Study questions on a three-helix minibinder for a bacterial cupin-domain protein

The target is a ChrR-like cupin domain-containing protein from bacteria, and the binder is a designed protein of 63 residues.

Target sequence: MTTRASLPSVVFAREQDLPWLPIKDTPGFGGLDIPGIDAKYFGKDGRGPWFYLVRHEPGVVVPKHTHAGDVFHYILGGTWRMGGRTFGVGYMQFEQKGLFYGPIESGPEGSLFLAIYDHEPQFIEPEKH
Starting binder sequence: MKKVPGNMTKEEIEEVARMAPKNFKRPEILELILAVLQGLKGTGNPAIDYVIEQIEKELEKRK

Predicted structure:
Amino acid sequence: MTTRASLPSVVFAREQDLPWLPIKDTPGFGGLDIPGIDAKYFGKDGRGPWFYLVRHEPGVVVPKHTHAGDVFHYILGGTWRMGGRTFGVGYMQFEQKGLFYGPIESGPEGSLFLAIYDHEPQFIEPEKH
Amino acid sequence: MKKVPGNMTKEEIEEVARMAPKNFKRPEILELILAVLQGLKGTGNPAIDYVIEQIEKELEKRK
């Protein structure tokens, strides 16, 4: 019989014990290099779980993109602006892998959010012609 | 109807509550999301309880 106790035994460090890494040094995003984005990675050895606390500085723009996995977001602080709308604390978002979203601009206080992916997220931009 | 920042509409809440359990195939991902949402219950966001309920329902269905 398989039980819930058979879930991967991942010993998460306390959030306060994890370093903020620039996104370019954060496992899972394929070397994405956008200044002003940092993350805490709750996974291990670059293998997942793909769970992050993400911080954007004020006004940071993430271009239109998709990911290699479905993603769940929860905004903890600040705001996102996307598609002419502003999204703030408590906003939950699901984005299906392969569907493009953004650009996302962080508001005047930046943003802080949780992100959970079911696959290494990567960062996939639309094809150029 | 004008929407205030940070507030989810009923339609947005229903979309997350329907799509996340439908699309996250691996139960350990849904259980991680549940653990996060349960840690956030004290923040006063009523959407949390609804989304938790729908994820728990999906996990029970998969047993």

Structures and binding effects alike come from a prediction model; treat them as reasonable guesses, not measurements. Whether any of these designs really binds is unknown.

The site on the target is mostly a greasy sheet. Its strands present F51, V71, F72, Y74, L76, M92, F94, L114 and I116, with Y91 and Q93 among them. Polar features sit around this surface: R85 on a strand, the G88, V89 and G90 turn, and D118 in a loop.

The starting binder meets the site with three helices and the loops around them. From helix 1, V16 packs against the target's F72, M92 and Q93, while M19 and N23 rest on F94 and E12 forms a salt bridge with R85. Just ahead of that helix, M8 lies on Y91 and M92. F24, in the loop after it, reaches D70, V71, F72, F94 and D118. Helix 2 supplies L32, I33, V36, L37 and L40 to the greasy strands, and I29 to D118. N45, in the next loop, hydrogen-bonds to Y74 and to the backbone of G90. Helix 3 adds I48 against Y74 and V51 against M92.

Each variant below is compared with the current lead, meaning the best design up to that point. Try to answer each question before reading on.

1. Quick sanity check on M19L, a mutation in helix 1: gain, loss, or wash? A predicted gain, so L19 is carried forward in the new current lead. The old methionine packs on the target's F94, and the leucine does the same. Elsewhere, the binder's I48 picks up packing on M92. Leucine is as greasy as methionine but less flexible, which may suit an aromatic neighbor, although the contacts alone show little difference.

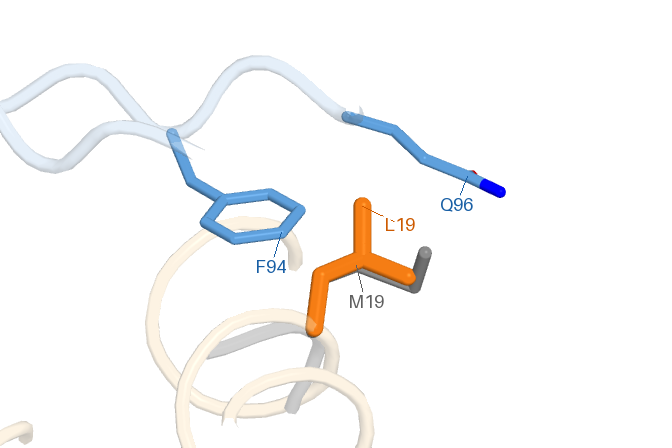
Close-up of M19L, with the old side chain in gray, the new one in orange, and the target's F94 and Q96 in blue. In every panel, a dashed line is a polar contact in that particular model; the description keeps to bonds found in a majority of the models.

2. How does the M8Q + A20V + I48V variant stack up against the current lead on binding? Ahead of it, by prediction, and all three mutations are carried forward. In the loop before helix 1, M8 packs on the target's Y91 and M92; Q8 keeps Y91 and adds a side-chain hydrogen bond to the backbone of M92. In helix 1, A20 has only slight contact with F94, whereas V20 packs on F72 and F94. In helix 3, V48 holds the same two neighbors as I48, Y74 and M92. Some packing by V16 and L37 is lost. The added polar bond and the larger greasy side chain at 20 are plausible contributors, but the three changes came together and can't be credited separately.

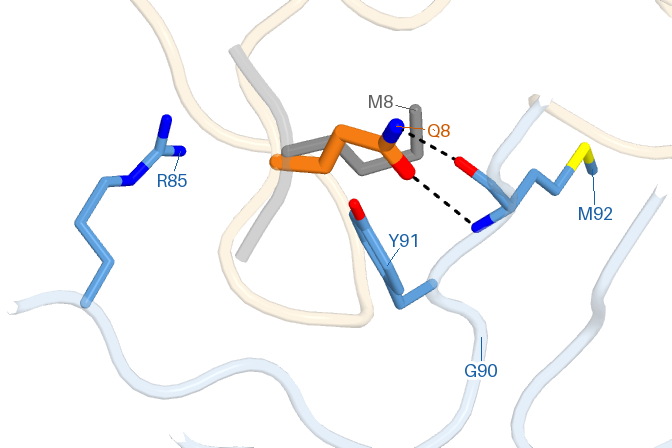
Close-up of M8Q, with the target's R85, G90, Y91 and M92.

3. Rank N23W against the current lead: which binds the target more strongly? The reference does, by a wide predicted margin, so N23 stays. This position is near the end of helix 1, where the asparagine packs on the target's F94. The tryptophan still touches F94 and adds Q96, so a simple tally of contacts would mislead here. Tryptophan is far larger than asparagine, and its bulk may not be accommodated at this spot.

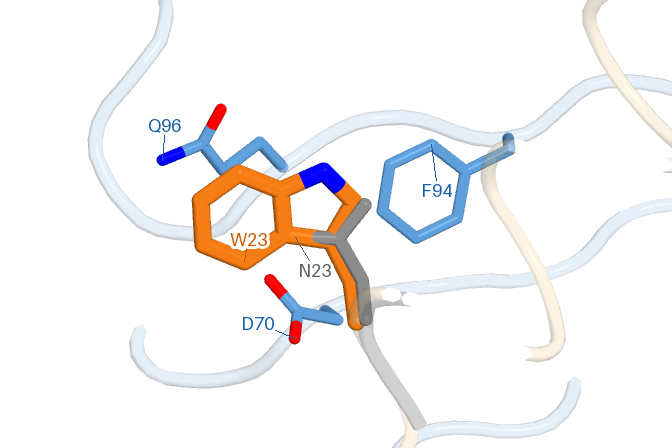
Close-up of N23W, with the target's D70, F94 and Q96.

4. Should I prioritize E31M when choosing which binders to make? No particular reason; predicted binding is about unchanged, and the current lead keeps E31. This helix 2 residue forms a salt bridge with the target's R4 in the starting model, but in the current lead it has no steady contact with the target. The methionine has none either. Trading a charge for a greasy side chain probably matters little where nothing on the target is there to meet it.

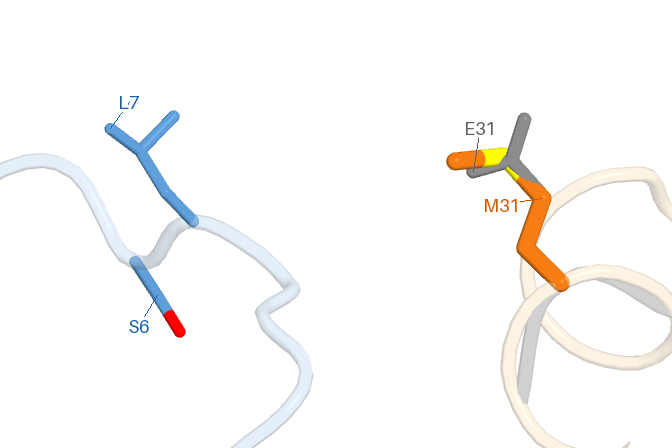
Close-up of E31M, with the target's S6 and L7.

5. How should the V51F variant be ranked against the current lead in binding the target? Below the reference, according to the model, so V51 is retained. In helix 3, the valine packs on the target's M92; the phenylalanine keeps that contact and gains F72. In exchange, a backbone hydrogen bond between the binder's G6 and the target's G88 disappears, as does packing of V20 on F72 and of V48 on M92. The larger ring may be crowding its neighbors, which would explain how one side chain gains contact while the interface as a whole weakens.

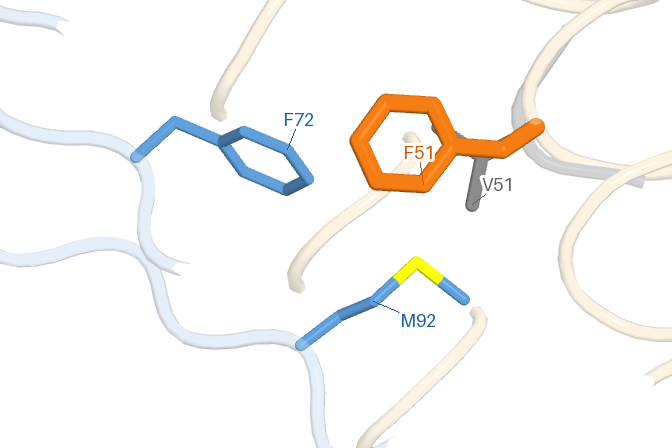
Close-up of V51F, with the target's F72 and M92.

6. Does the P5D + A47M + V51N variant lose affinity for the target? Yes, a loss is predicted, and none of the three mutations is kept. In the loop near the binder's start, P5 lies lightly against V89, G90 and Y91, and D5 only against V89 and G90. In helix 3, residue 47 has slight contact with M92 as either alanine or methionine. The clearest change is at 51, where valine's packing on M92 shrinks to a light touch. Polar asparagine is a poorer match for a greasy methionine, which may contribute, but the other two mutations can't be ruled out.

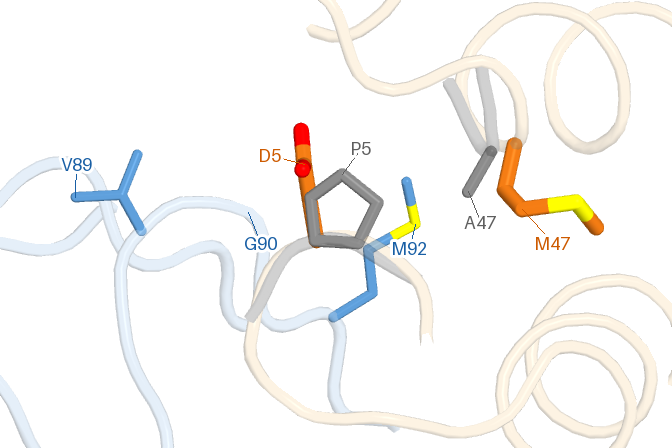
Close-up of P5D and A47M, with the target's V89, G90 and M92.

7. Quick sanity check on E12K + N23Y + V48D: gain, loss, or wash? A large predicted loss, and the current lead stands. In helix 1, E12 holds a salt bridge with the target's R85; K12 has only slight contact with Y91 and M92. Y23 packs on D70, F94 and Q96, which is more than N23 reaches. In helix 3, D48 hydrogen-bonds to Y74 but gives up M92. The binder's V16 and L37 gain packing, while the G6 to G88 backbone bond goes. Placing a positive lysine where a negative glutamate paired with arginine is a likely cost, though its share can't be separated from the rest.

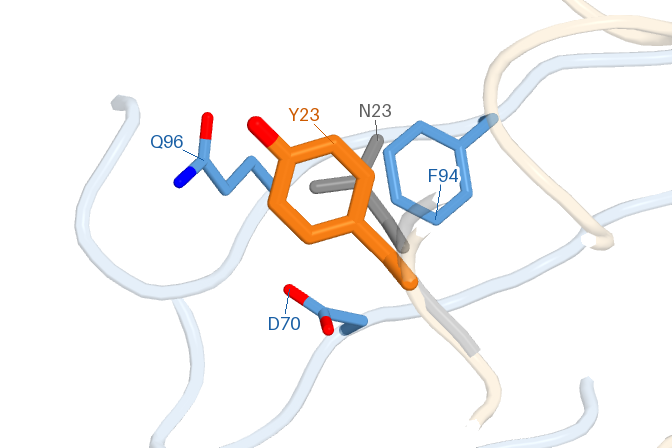
Close-up of N23Y, with the target's D70, F94 and Q96.

8. How does the P5G variant stack up against the current lead on binding? Roughly level, as predicted, so P5 remains. The proline sits in the loop before helix 1 with slight contact to the target's V89, G90 and Y91, and the glycine has the same faint contact. L37 also gains packing on Y74. With so little resting on this side chain, removing it probably costs little.

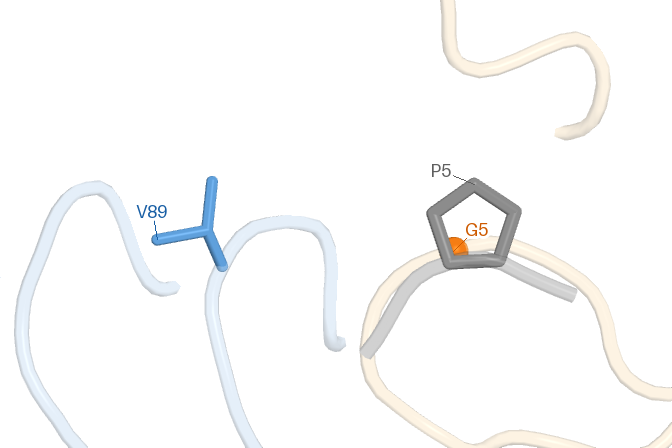
Close-up of P5G, with the target's V89.

9. Rank N45Q against the current lead: which binds the target more strongly? The reference is predicted to, and N45 stays. In the loop between helices 2 and 3, the asparagine makes two hydrogen bonds, one to the target's Y74 and one to the backbone of G90. The glutamine makes neither and has only light contact with Y74, V89 and G90. The G6 to G88 backbone bond is lost too. Both side chains end in the same amide group, so the longer reach of glutamine is the likely problem: the chemistry is right, but the length is not.

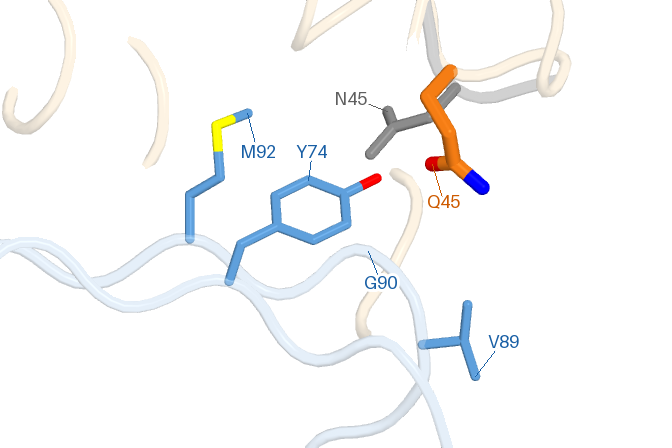
Close-up of N45Q, with the target's Y74, V89, G90 and M92.

10. Should I prioritize P5Q + Q8E + V51W when choosing which binders to make? No, deprioritize it; predicted binding falls sharply, and the current lead is unchanged. In that lead, P5 lightly touches the V89 to Y91 stretch of the target, Q8 packs on Y91 and bonds to the backbone of M92, and V51 packs on M92. For the variant, the model can't settle on where the three new residues sit. There are therefore no reliable new contacts to explain the drop, and no single mutation can be blamed.

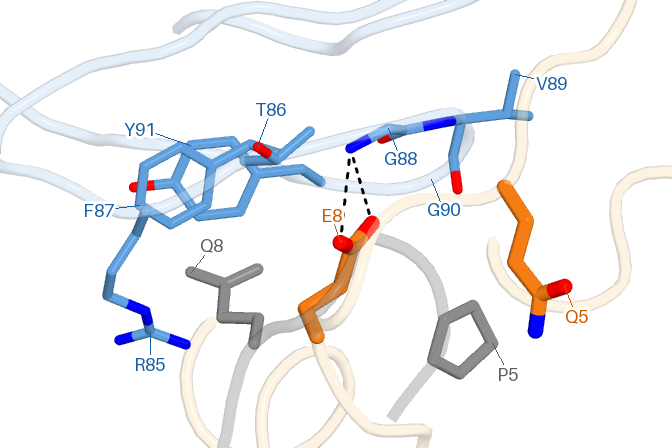
Close-up of Q8E and P5Q, with the target's R85, T86, F87, G88, V89, G90 and Y91.

11. How should the Q8M + N45I + V48W variant be ranked against the current lead in binding the target? Below the reference in the model's view, so all three positions stay as they were. M8 packs on the target's Y91 and M92 but loses the hydrogen bond that Q8 makes. I45 packs on Y74 and V89 but gives up both of N45's hydrogen bonds. W48 packs on Y74, G90 and M92 and bonds to the backbone of G90. Backbone bonds from the binder's G6 to G88 and from N7 to R85 are also gone. The new greasy contact may not repay the lost polar bonds, although the mutations can't be judged one by one.

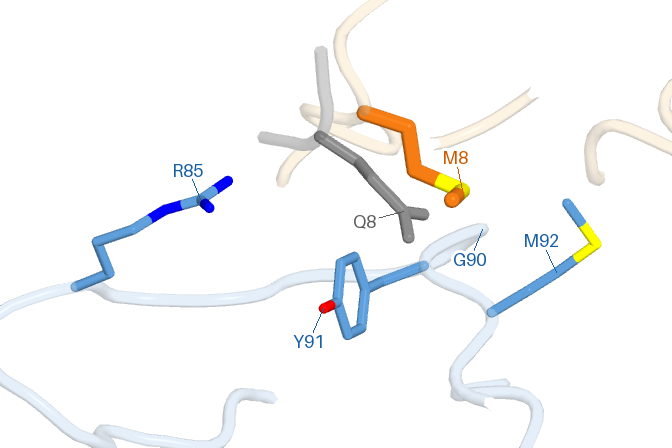
Close-up of Q8M, with the target's R85, G90, Y91 and M92.

12. Does the I29T variant lose affinity for the target? No, affinity is predicted to be about the same, and the lead keeps I29. At the start of helix 2, the isoleucine packs on the target's D118; the threonine packs on D118 and P49. Nearby, the binder's R26 swaps its hydrogen bond from the backbone of D118 to that of R47, while E28 and L32 gain packing on P49. These gains and the lost bond may roughly cancel. The smaller, more polar side chain appears tolerable beside an aspartate.

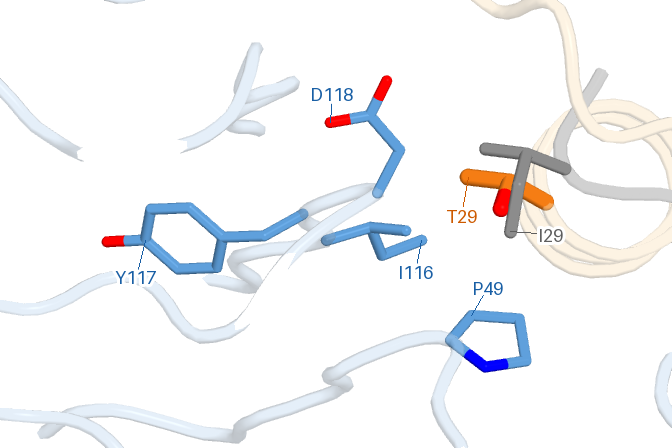
Close-up of I29T, with the target's P49, I116, Y117 and D118.

13. Quick sanity check on I29L: gain, loss, or wash? A predicted loss, so I29 is retained. The leucine packs on the target's D118 just as the isoleucine does, and the only other change is that V36, further along helix 2, no longer packs on I116. Leucine and isoleucine match in size and greasiness, so neither property accounts for the result. The contacts leave it largely unexplained.

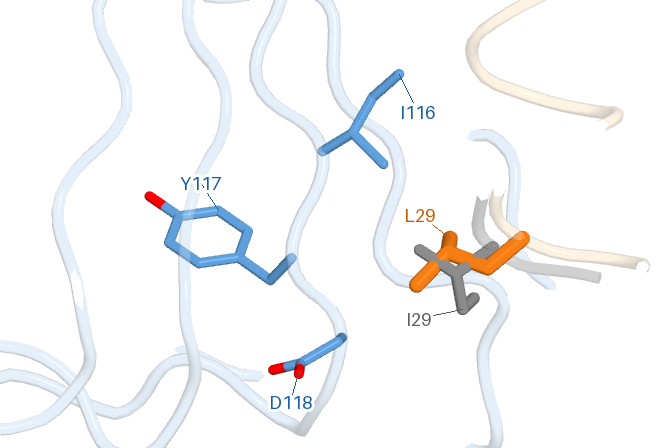
Close-up of I29L, with the target's I116, Y117 and D118.

14. How does the Q8K variant stack up against the current lead on binding? Behind it, by prediction, and Q8 stays. The lysine does everything the glutamine does locally: it packs on the target's Y91, bonds to the backbone of M92, and adds packing on M92. The losses are nearby, where G6 drops its backbone bonds with G88 and V89, and V48 comes off M92. A positive charge may suit this surface less well than a neutral polar group.

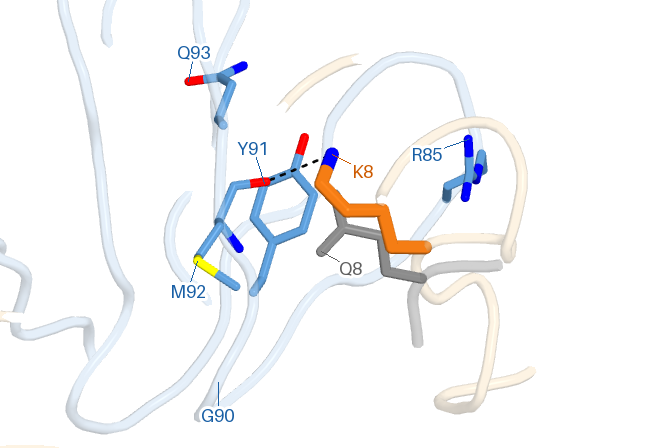
Close-up of Q8K, with the target's R85, G90, Y91, M92 and Q93.

15. Rank P5K + T9S + E12A against the current lead: which binds the target more strongly? The reference is predicted to, so none of these mutations is adopted. P5 and T9 make only slight contact with the target, and K5 and S9 make no steady contact at all. E12 loses more: its salt bridge with R85 vanishes, since alanine carries no charge. The backbone bonds from G6 to G88 and V89, and from N7 to R85, go as well. Losing the charge pair is a reasonable suspect, but the three changes arrive together.

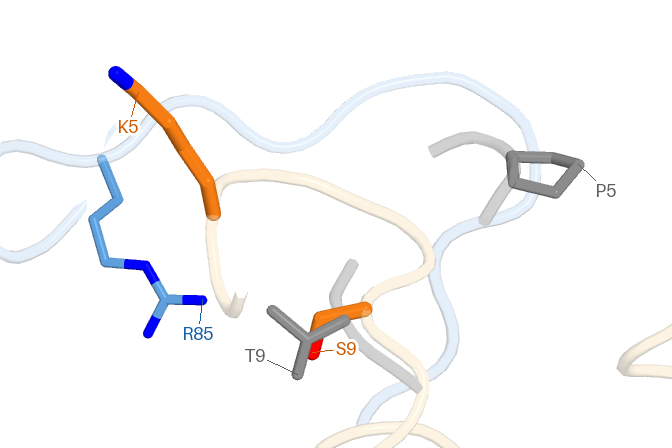
Close-up of P5K and T9S, with the old binder laid onto the new pose and the target's R85 shown.

16. Should I prioritize E31R when choosing which binders to make? No particular reason; predicted binding is about unchanged, and E31 stays in the lead. Neither the glutamate nor the arginine has a steady contact with the target from this helix 2 position. Even reversing the charge makes little difference, which suggests that the residue lies outside the working part of the interface.

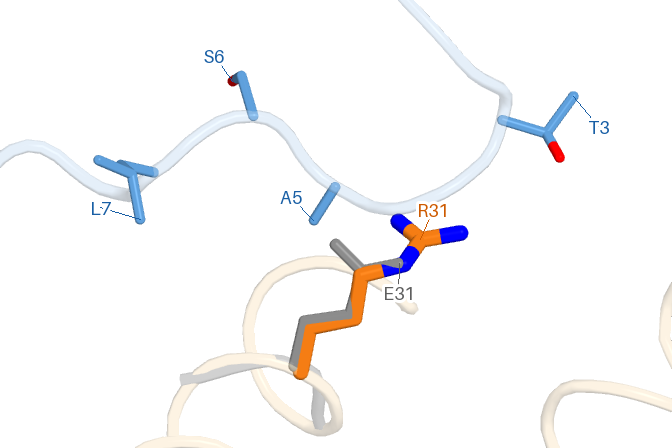
Close-up of E31R, with the target's T3, A5, S6 and L7.

17. How should the P5Q + L32W + A47M variant be ranked against the current lead in binding the target? Far below the reference, the model predicts, and the lead is unchanged. In helix 2, L32 packs on the target's F51 and I116; W32 keeps F51 and gains P49 but loses I116. Q5 retains a light touch on V89 alone, and M47 has no steady contact. V36 also comes off I116, and L37 trades F72 for Y74. Tryptophan may be too bulky for the place leucine fills, though the other mutations share the uncertainty.

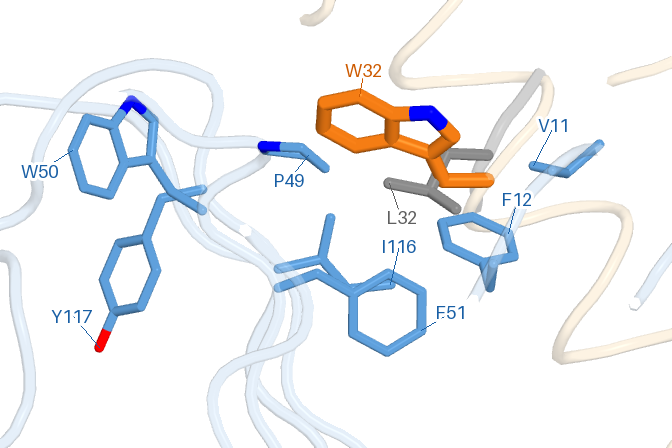
Close-up of L32W, with the target's V11, F12, P49, W50, F51, I116 and Y117.

18. Does the I13V variant lose affinity for the target? No, it is predicted to gain affinity, and V13 is carried forward in a new current lead. Neither the isoleucine nor the valine at this helix 1 position has a steady contact with the target. The changes appear around it: Q8 gains packing on M92, V16 gains F72 and Q93, and V48 loses M92. Any benefit must therefore be indirect. Perhaps the slightly smaller side chain lets helix 1 settle a little differently.

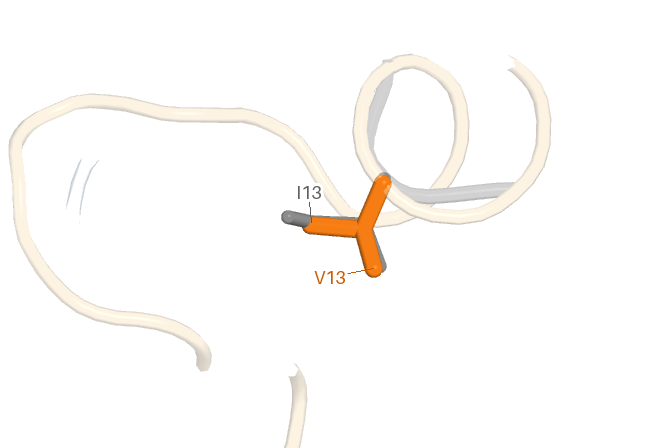
Close-up of I13V, with no target residue close enough to be drawn.

19. Quick sanity check on P5D + L32F + L40F: gain, loss, or wash? A large predicted loss, so the current lead stands. In helix 2, F32 packs on the target's F51 and I116 exactly as L32 does, and F40 keeps Y74 while adding L76. D5 has slight contact with V89 and G90. Meanwhile the G6 to G88 backbone bond is lost, and V36 swaps F51 and I116 for L114. Two larger rings on one helix may push it out of place, but the contacts can't say which mutation matters most.

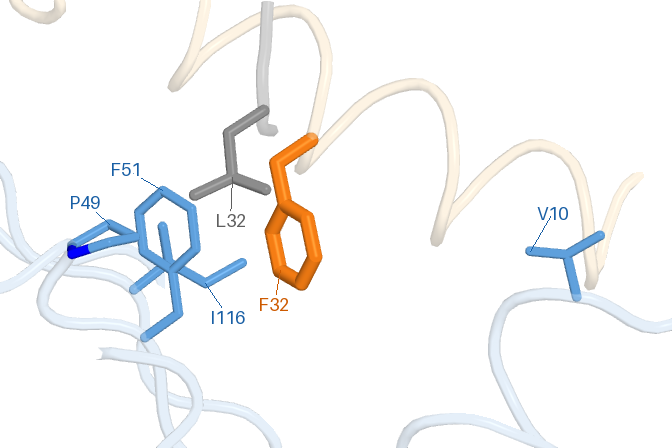
Close-up of L32F, with the target's V10, P49, F51 and I116.

The best design overall, predicted to bind far better than the start, is the lead that includes I13V. It differs from the starting binder by M8Q + I13V + M19L + A20V + I48V.

Final binder sequence: MKKVPGNQTKEEVEEVARLVPKNFKRPEILELILAVLQGLKGTGNPAVDYVIEQIEKELEKRK

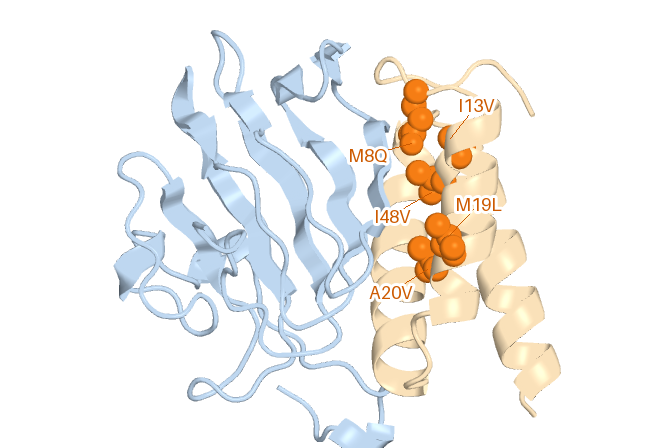
The whole final complex, with the target in pale blue, the binder in pale orange, and the side chains that differ from the start as orange spheres.

What does this target want from a binder? The predictions favor medium-sized greasy side chains facing its strands: L19 and V20 against F94, V16 against F72 and M92, V51 against M92, and L32, I33, V36, L37 and L40 along F51, F72, Y74 and I116. Bigger is not better. N23W and V51F each fall behind alone despite added contacts, and the bulky replacements at 32, 40 and 48 appear only in losing combinations.

Polar side chains pay where they have a definite partner. N45 is the clearest case, since even glutamine falls short there. At position 8, neutral glutamine is favored over lysine; glutamate and methionine also lose there, but only in company. E12 seems worth keeping opposite R85, although its replacements were never tried alone.

Some positions look forgiving. E31 accepts a greasy or a positive residue, P5 accepts glycine, and I29 accepts threonine but not leucine. The I13V result is a reminder that a residue without target contact can still matter. Finally, the backbone bonds from G6 to G88 and V89 vanish in many of the weaker variants, though not all, so the predictions favor changes that leave that loop undisturbed.